User: The target is a DUF1905 domain-containing protein from the Patescibacteria group.

Target sequence: MKRDFSFTGIAQQFPGSGGWVYVAVPKKFTKDLKQQRRAWGMYPITAHIGTTSWKTKLMMKKGGDFFVALKTTIRNREKIAIGDQVAVSFKLE

Starting nanobody, numbered sequentially: QVQLVETGGGLVQAGGSLRLSCVASGGTVSIYYTGWFRQAPGKERDFVAGILFIGGGTYYQDSVKGRFTISRDNAKNTVYLQMNSLKPEDTAVYYCKAELADRETYEPVGSVWGRGTLVTVSS

In silico complex, binder last:
């Protein structure tokens, strides 16, 4: 049962929301993650970018694939701008 | 403080339908997720369905897929649970729960439960 995931993604902002910045989890991981379904439909994770780790939740977007939100404090610390390529890893808790 | 009020519960015959509403008020701290849960007598509170306000993801417990639909009306601060093809085993008190985040940082800041609404499905 896979609990650790690593990938590179593009920092994006959800359209129409003026809101959250995220990286999409590659589609190839979707089946594996859904097999590990959690009660709330959101999965507690520890995420890691650069030198920073933080606790957050893996969330499913419309269409059934997953994403990791990049909160403001993380983006500021790691100097991430929308459009940047970002190396992300996370562990399911 | 965010407050949630569930409405729409009641007595319905098997095969019937009900629509539950979860109305939010009181807070400008952003709700980013609302879930419906249910608790039958003597059992733990179980997840039923959830909706993520950002990105639009929806989640369903397997036993309700195809029968229940969660939806949201942003203008009314209301999340709905449309329950069709009801069965006696759907009888429970239904609760909504909202997860809250800081609007600017997206840091989780807590959650809040409604007080529940009773759904009774008779055979």
């Amino acid at each position: 049962m896979k609990r650790d995931f690593s990938f590179t993604g593009i920092a994006q902002q959800f359209p129409g929301s003026g809101g959250w910045v995220y990286v999409a989890v590659p589609k190839k991981f979707t089946k594996d993650l859904k097999q590990q379904r959690r009660a709330w439909g959101m999965y507690p994770i520890t995420a890691h970018i650069g030198t920073t780790s933080w606790k957050t939740k893996l969330m499913m977007k419309k269409g059934g694939d997953f994403f990791v939100a990049l909160k403001t404090t993380i983006r500021n610390r790691e100097k991430i701008a929308i459009g940047d390529q970002v190396a992300v890893s996370f562990k399911l808790e | 403080q965010v407050q949630l009020v569930e409405t729409g519960g009641g007595l319905v015959q098997a095969g019937g339908s009900l629509r539950l509403s979860c109305v939010a008020s009181g807070g400008t701290v952003s709700i980013y997720y609302t879930g419906w849960f249910r608790q039958a007598p003597g059992k733990e509170r179980d997840f039923v369905a959830g909706i993520l306000f950002i990105g639009g993801g929806t989640y369903y417990q397997d036993s309700v897929k195809g029968r229940f639909t969660i939806s949201r009306d942003n203008a009314k601060n209301t999340v709905y649970l449309q329950m069709n093809s009801l069965k006696p085993e759907d009888t429970a008190v239904y609760y909504c729960k909202a997860e809250l985040a800081d609007r600017e940082t997206y840091e989780p800041v807590g959650s809040v439960w409604g007080r529940g609404t009773l759904v009774t499905v008779s055979s």

Structures and binding outcomes here are all predictions, not measurements.

In the binder's CDR3, K97 grazes target W40, while Y106 lies against G19, W20 and K71, hydrogen-bonding to the G19 and W20 backbone. True or false: K97G+Y106F would cost binding.

Model: True, predicted binding falls, so the starting design remains the parent sequence. No reliable pose emerges. Losing the tyrosine hydroxyl or loosening the loop's base could be responsible.

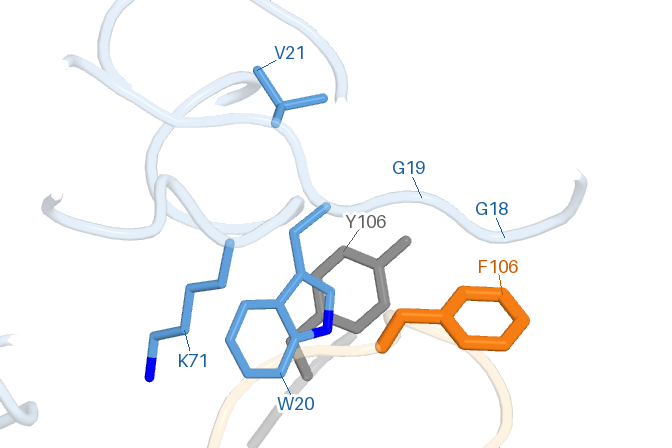
Y106F near target G19, W20 and K71, with the old side chain gray, the new orange and target residues blue. Here and below, any dashes link polar atoms that lie close in one sampled model; the text counts only contacts that most of the models share.

User: Y32 in CDR1 rests on target W20, M42 and M59, and G57 in CDR2 skims target M60, K61 and K62. Identify the impact of Y32I+G57R.

Model: Predicted binding drops sharply, with no trustworthy pose. Isoleucine may cover that hydrophobic patch poorly, or arginine may crowd the target's lysines.

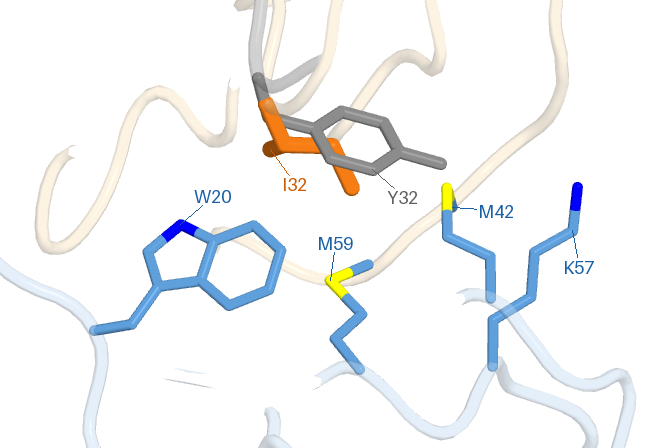
Y32I near target W20, M42 and M59.

User: Is G57K+Y106F worth pursuing, changing that same glycine and the tyrosine beside target W20?

Model: No, it is predicted to bind far worse, and its placement is uncertain. Both substitutions at binder position 57 so far add bulk, suggesting limited room, though neither comes alone.

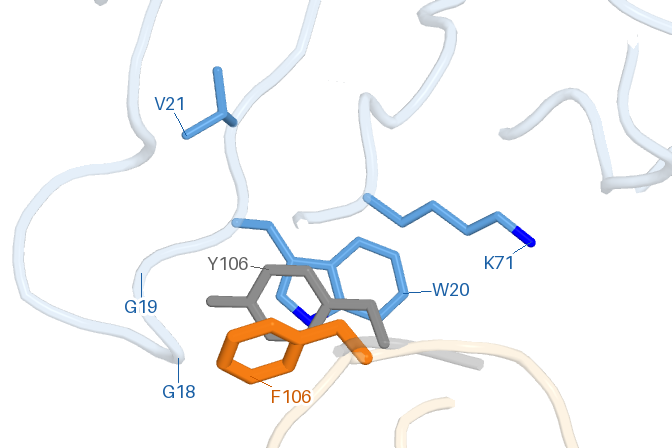
Y106F near target G19, W20 and K71.

User: I54 in CDR2 touches target F14 and W20, and T105 in CDR3 brushes K71 and T72. Should I54V+T105P be avoided?

Model: No, it boosts predicted binding and becomes the parent sequence. V54 keeps both aromatic partners, P105 meets target W20 and A69, and binder E104 now bonds to T72 through its side chain instead of its backbone. Proline may steady the loop, but valine could contribute too.

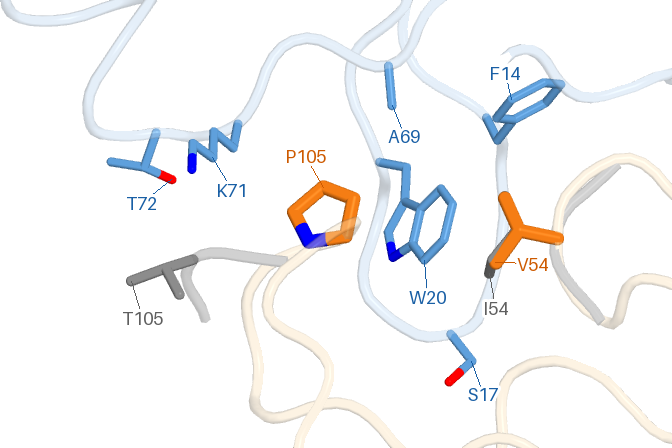
I54V+T105P near target F14, W20, A69 and T72.

User: L52 in CDR2 contacts target M59 and F67, and E107 in CDR3 forms a salt bridge with K71. True or false: L52F+E107D would cost binding.

Model: False; the mutant gains predicted binding and is carried forward. F52 spreads over target G41, M42, M59 and M60, while D107 has no stable partner. Binder G57 gains a backbone hydrogen bond with M60 as binder Y59 loses its own. Aromatic rings pack well against methionines, which may outweigh the lost salt bridge.

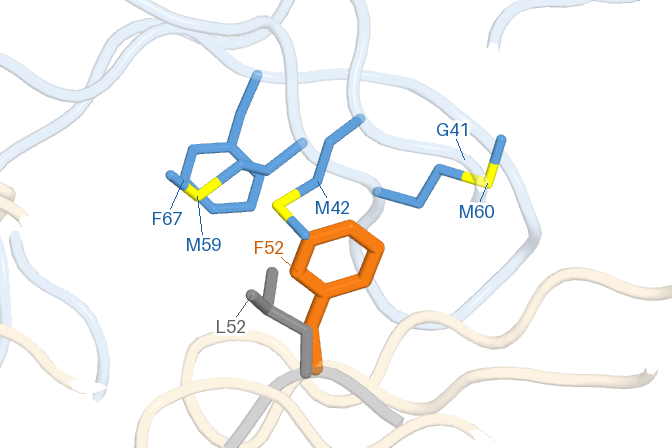
L52F near target G41, M42, M59 and M60.

User: G56 in CDR2 grazes target K61 and K62, and Y106 now rests on W20 and A69. Identify the impact of G56D+Y106K.

Model: Predicted binding decreases. D56 forms no salt bridge with the nearby lysines, and K106 finds no lasting contact. The cost could be lost glycine flexibility or lost tyrosine packing.

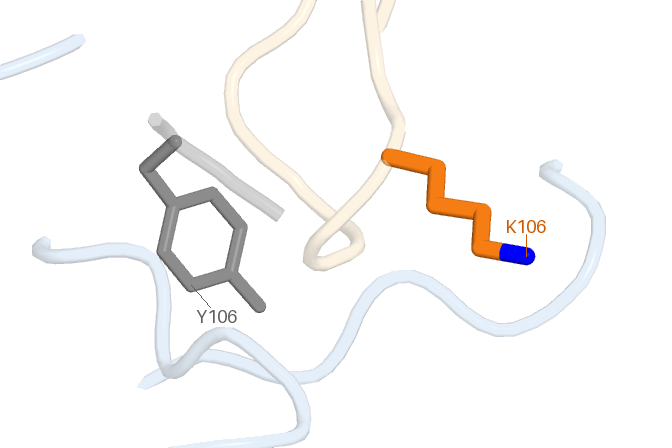
Y106K, with the old binder overlaid on the new pose and no target residue close enough to draw.

User: Is F52L+Y106G worth pursuing, replacing the rings on the target's methionines and W20?

Model: No, modelled binding is much weaker. L52 returns to target M59 and F67, G106 only skims K55 and T56, and binder G57 loses its bond with M60. Removing two rings probably sacrifices too much packing, despite new polar contacts elsewhere.

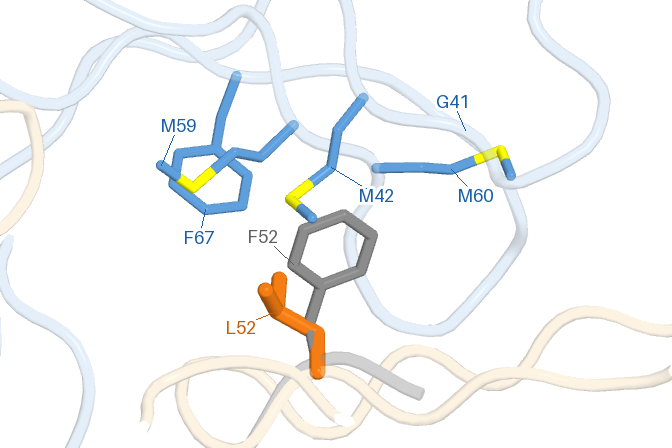
F52L near target M42, M59, M60 and F67.

User: V54 sits against target F14 and W20, and neighboring G55 makes a backbone hydrogen bond with target K62. Should V54F+G55W be avoided?

Model: Yes, predicted binding plunges and the pose shifts. F54 keeps only F14. W55 lies on target K61 and K62 and bonds to M60's backbone, but binder G57 loses its bond there, and binder K97 approaches the like-charged target K57. Two large rings seem too much for this turn.

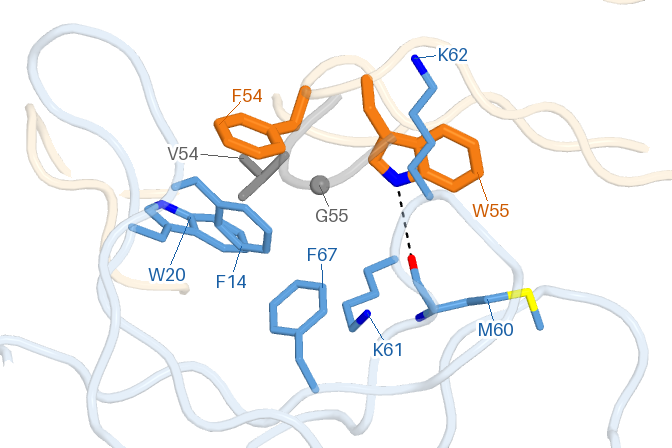
V54F+G55W near target F14, W20, M60, K61 and K62.

User: True or false: G55A+Y106A, changing the residues at target K62 and W20, would cost binding.

Model: True, the prediction is weaker. A55 keeps the backbone bond and adds contact with target F14, K61 and F67, but A106 hardly reaches W20, and binder K97 leaves W40. The added methyl may strain the turn, or fail to repay the lost packing.

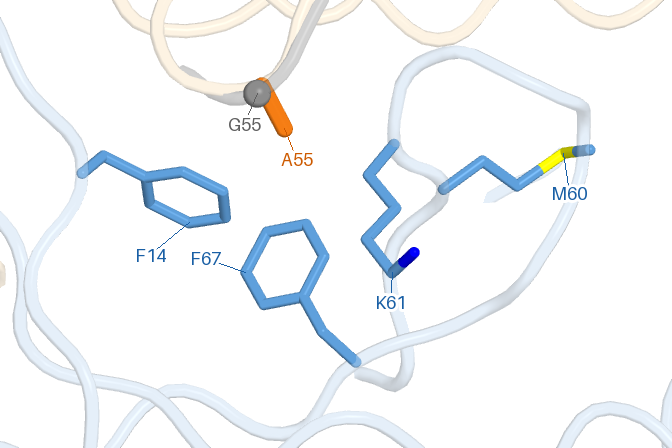
G55A near target F14, K61 and F67.

User: F53 in CDR2 has no consistent target contact, while Y106 still covers W20 and A69. Identify the impact of F53T+Y106K.

Model: Predicted binding increases, making this the parent sequence. Neither new residue holds a steady contact, yet binder V54 gains target F67, A101 meets W20, and R103 bonds to G18's backbone. The loops seem to settle differently. Y106K also appears in the weaker G56D mutant, so the contrast points to F53T helping, G56D hurting, or both.

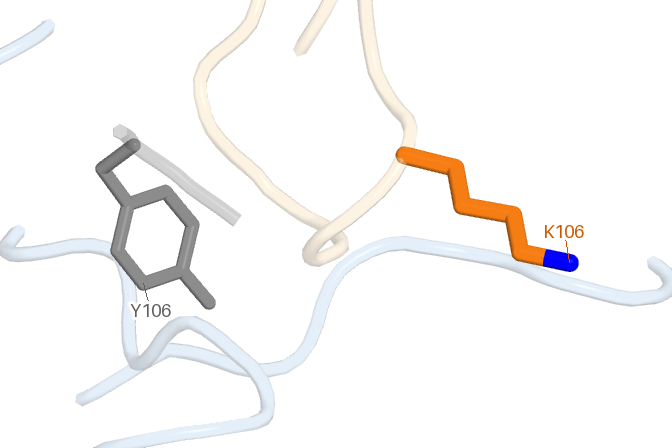
Y106K, with the old binder superimposed on the new pose and no target residue within drawing range.

User: Binder Y59 in CDR2 hydrogen-bonds to target R37 and lies on W40 and G41. D102 in CDR3 pairs with K71. Is Y59S+D102W worth pursuing?

Model: No, it is expected to bind much worse. S59 only brushes R37 and G41, and W102 touches K71 without the salt bridge. Binder D62 also loses its salt bridge to R37, and R103 leaves W20 and T72. Serine is probably too short, though the lost charge pairing may matter too.

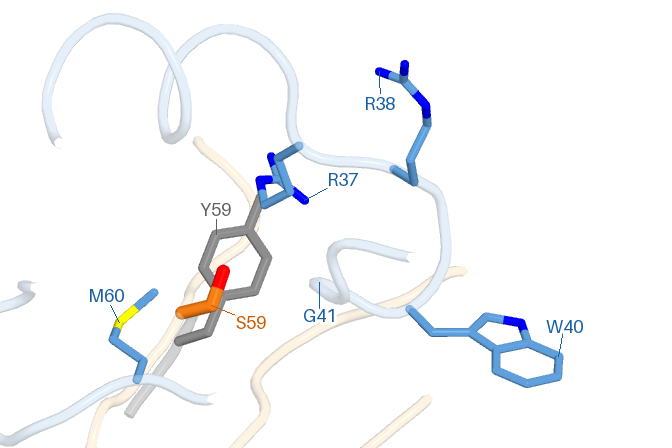
Y59S near target R37, W40 and G41.

User: V54 nestles among target F14, W20 and F67. R103 in CDR3 touches W20 and bonds to the backbone of G18 and T72. Should V54L+R103I be avoided?

Model: Yes, predicted binding falls steeply. L54 trades F67 for S17, and I103 keeps W20 and T72 but cannot supply the side-chain bond to G18. Either that loss or leucine's different shape could explain it.

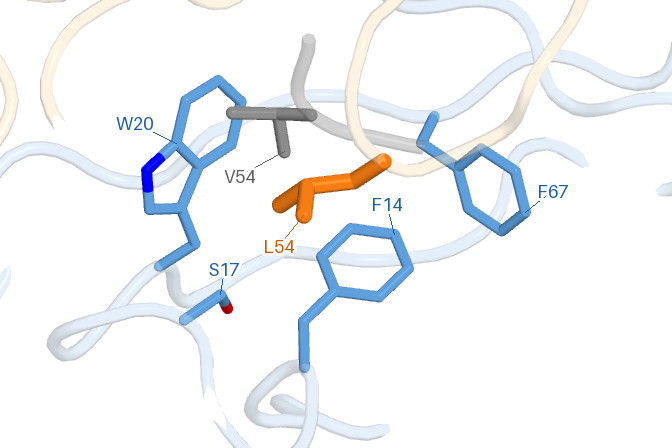
V54L near target F14, S17, W20 and F67.

User: Y33 in CDR1 bonds to target W40's backbone and rests on M42, while D107 has no regular partner. True or false: Y33G+D107E would cost binding.

Model: True, the predicted loss is large. G33 scarcely touches M42, and although E107 reaches K71, the pose shifts and bonds to target M60, R37 and G18 disappear. The tyrosine likely helps hold the binder in register.

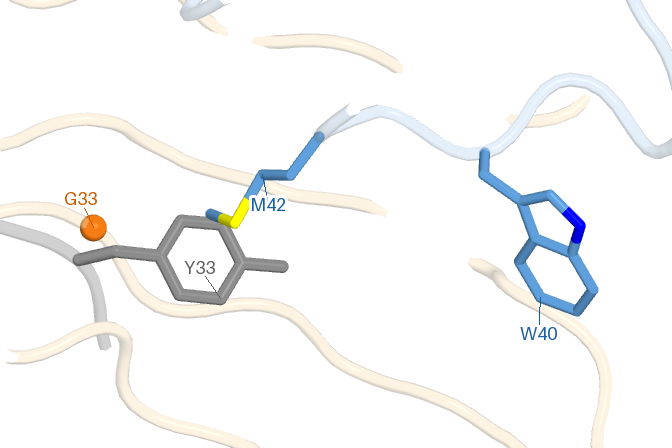
Y33G near target W40 and M42.

User: Binder G57 makes a backbone bond with target M60, and R103 engages G18, W20 and T72. Identify the impact of G57E+R103F.

Model: Computed binding decreases greatly, with no dependable pose. Acidic and basic replacements for G57 both appear in much weaker mutants, hinting at size or backbone shape rather than charge, though R103F may contribute.

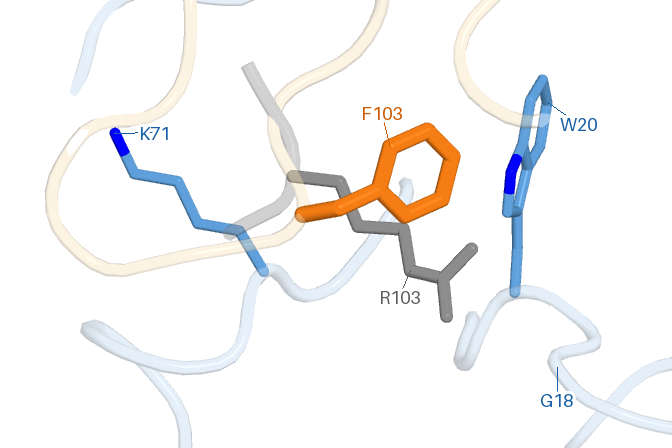
R103F near target G18, W20 and K71.

User: T58 in CDR2 lightly touches target M60, and P105 now just grazes T73. Is T58S+P105T worth pursuing?

Model: Yes, it is predicted to bind better and becomes the parent sequence. S58 still skims M60, while the restored T105 forms a backbone bond with target T72. Binder E104 also bonds to T72, and K106 takes over G18 from R103. Unlike proline, threonine has a backbone NH, which may suit the rearranged loop.

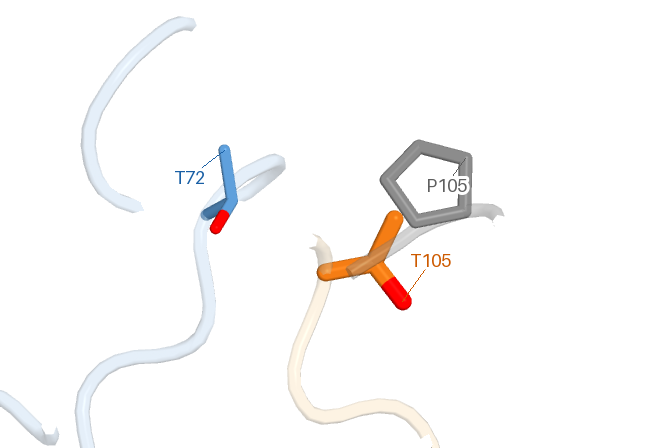
P105T beside target T72, with the old binder overlaid on the new pose.

User: Binder G57 still bonds to target M60, and A101 in CDR3 touches W20. Should G57I+A101L be avoided?

Model: Yes, predicted binding drops heavily, and no convincing pose remains. This fits G57 needing a close backbone approach, although leucine could also crowd W20.

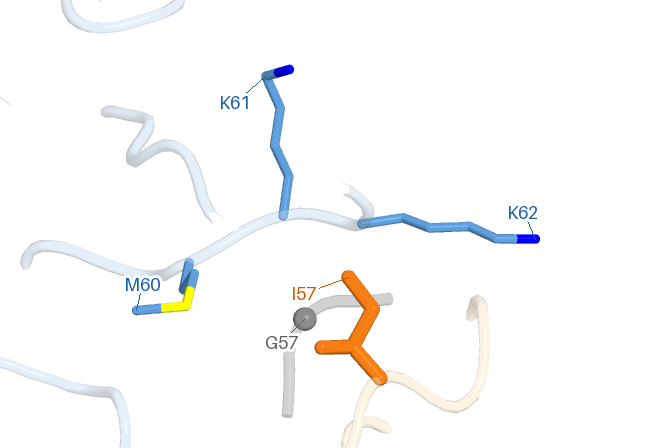
G57I near target M60, K61 and K62.

User: G55 retains its backbone bond with target K62, and D107 now forms a salt bridge with K71. True or false: G55D+D107E would cost binding.

Model: True, the modelled loss is severe. D55 touches target F14, K61 and K62 and bonds to K62, while E107 meets K71 without a salt bridge. Binder G57, K97 and A101 lose their contacts with M60, W40 and W20, respectively. A side chain at 55 may displace the loop.

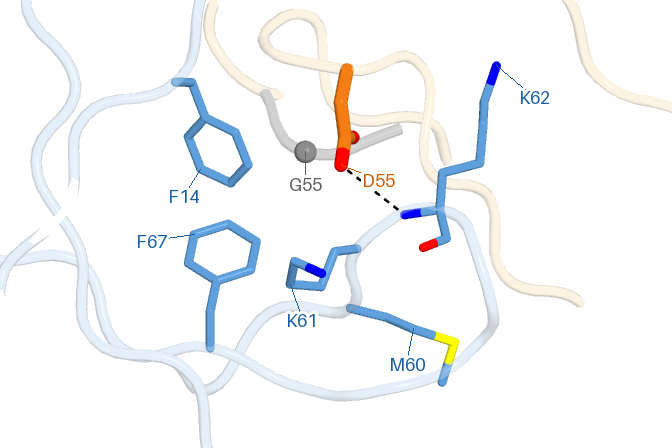
G55D near target F14, K61 and K62.

User: Identify the impact of G55A+K97V, changing the glycine at target K62 and the lysine resting on W40.

Model: Predicted binding decreases sharply. A55 again keeps its bond and touches target F14, K61 and F67, but V97 has no steady contact. Binder V54 loses F67, and F52 loses G41. Alanine may intrude on its neighbors, while valine seems too short to reach W40.

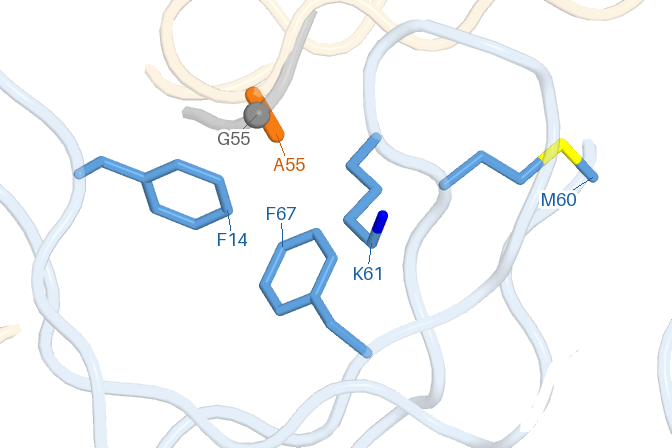
G55A near target F14, M60, K61 and F67.

User: Which design is best overall, and what does this target want?

Model: The T58S+P105T mutant, which has a confident pose and is predicted to bind far better than the start. It carries L52F+F53T+I54V+T58S+Y106K+E107D.

Final sequence: QVQLVETGGGLVQAGGSLRLSCVASGGTVSIYYTGWFRQAPGKERDFVAGIFTVGGGSYYQDSVKGRFTISRDNAKNTVYLQMNSLKPEDTAVYYCKAELADRETKDPVGSVWGRGTLVTVSS

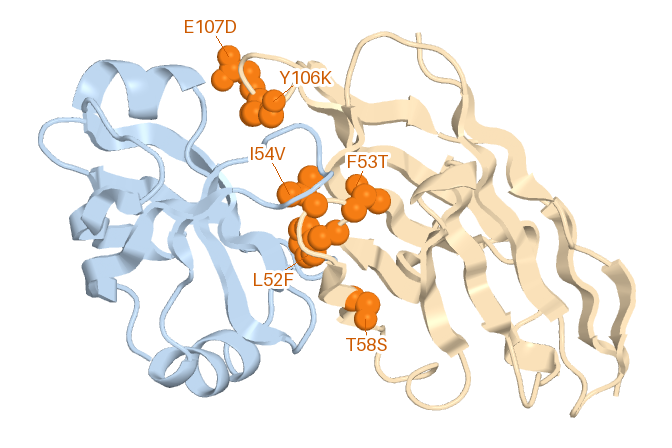
The final complex, with the target pale blue, the binder pale orange and side chains differing from the start as orange spheres.

The predictions favor aromatic cover for the target's hydrophobic patches: binder Y32 on W20 and M59, F52 on the methionines, and Y33, Y59 and framework F37 and F47 around W40, joined by K97's long side chain. Compact V54 fits among target F14, W20 and F67, with small A101 beside W20.

They favor glycine at binder 55 and 57 for backbone bonds with target K62 and M60. At the edges, acidic D62 and D107 pair with target R37 and K71, E104 and T105 bond to T72, and K106 reaches G18.

They disfavor side chains at binder 55 to 57, leucine or phenylalanine at 54, and shrinking Y32, Y33, F52, Y59 or K97. Because every mutant pairs two substitutions, these single-position preferences remain inferences.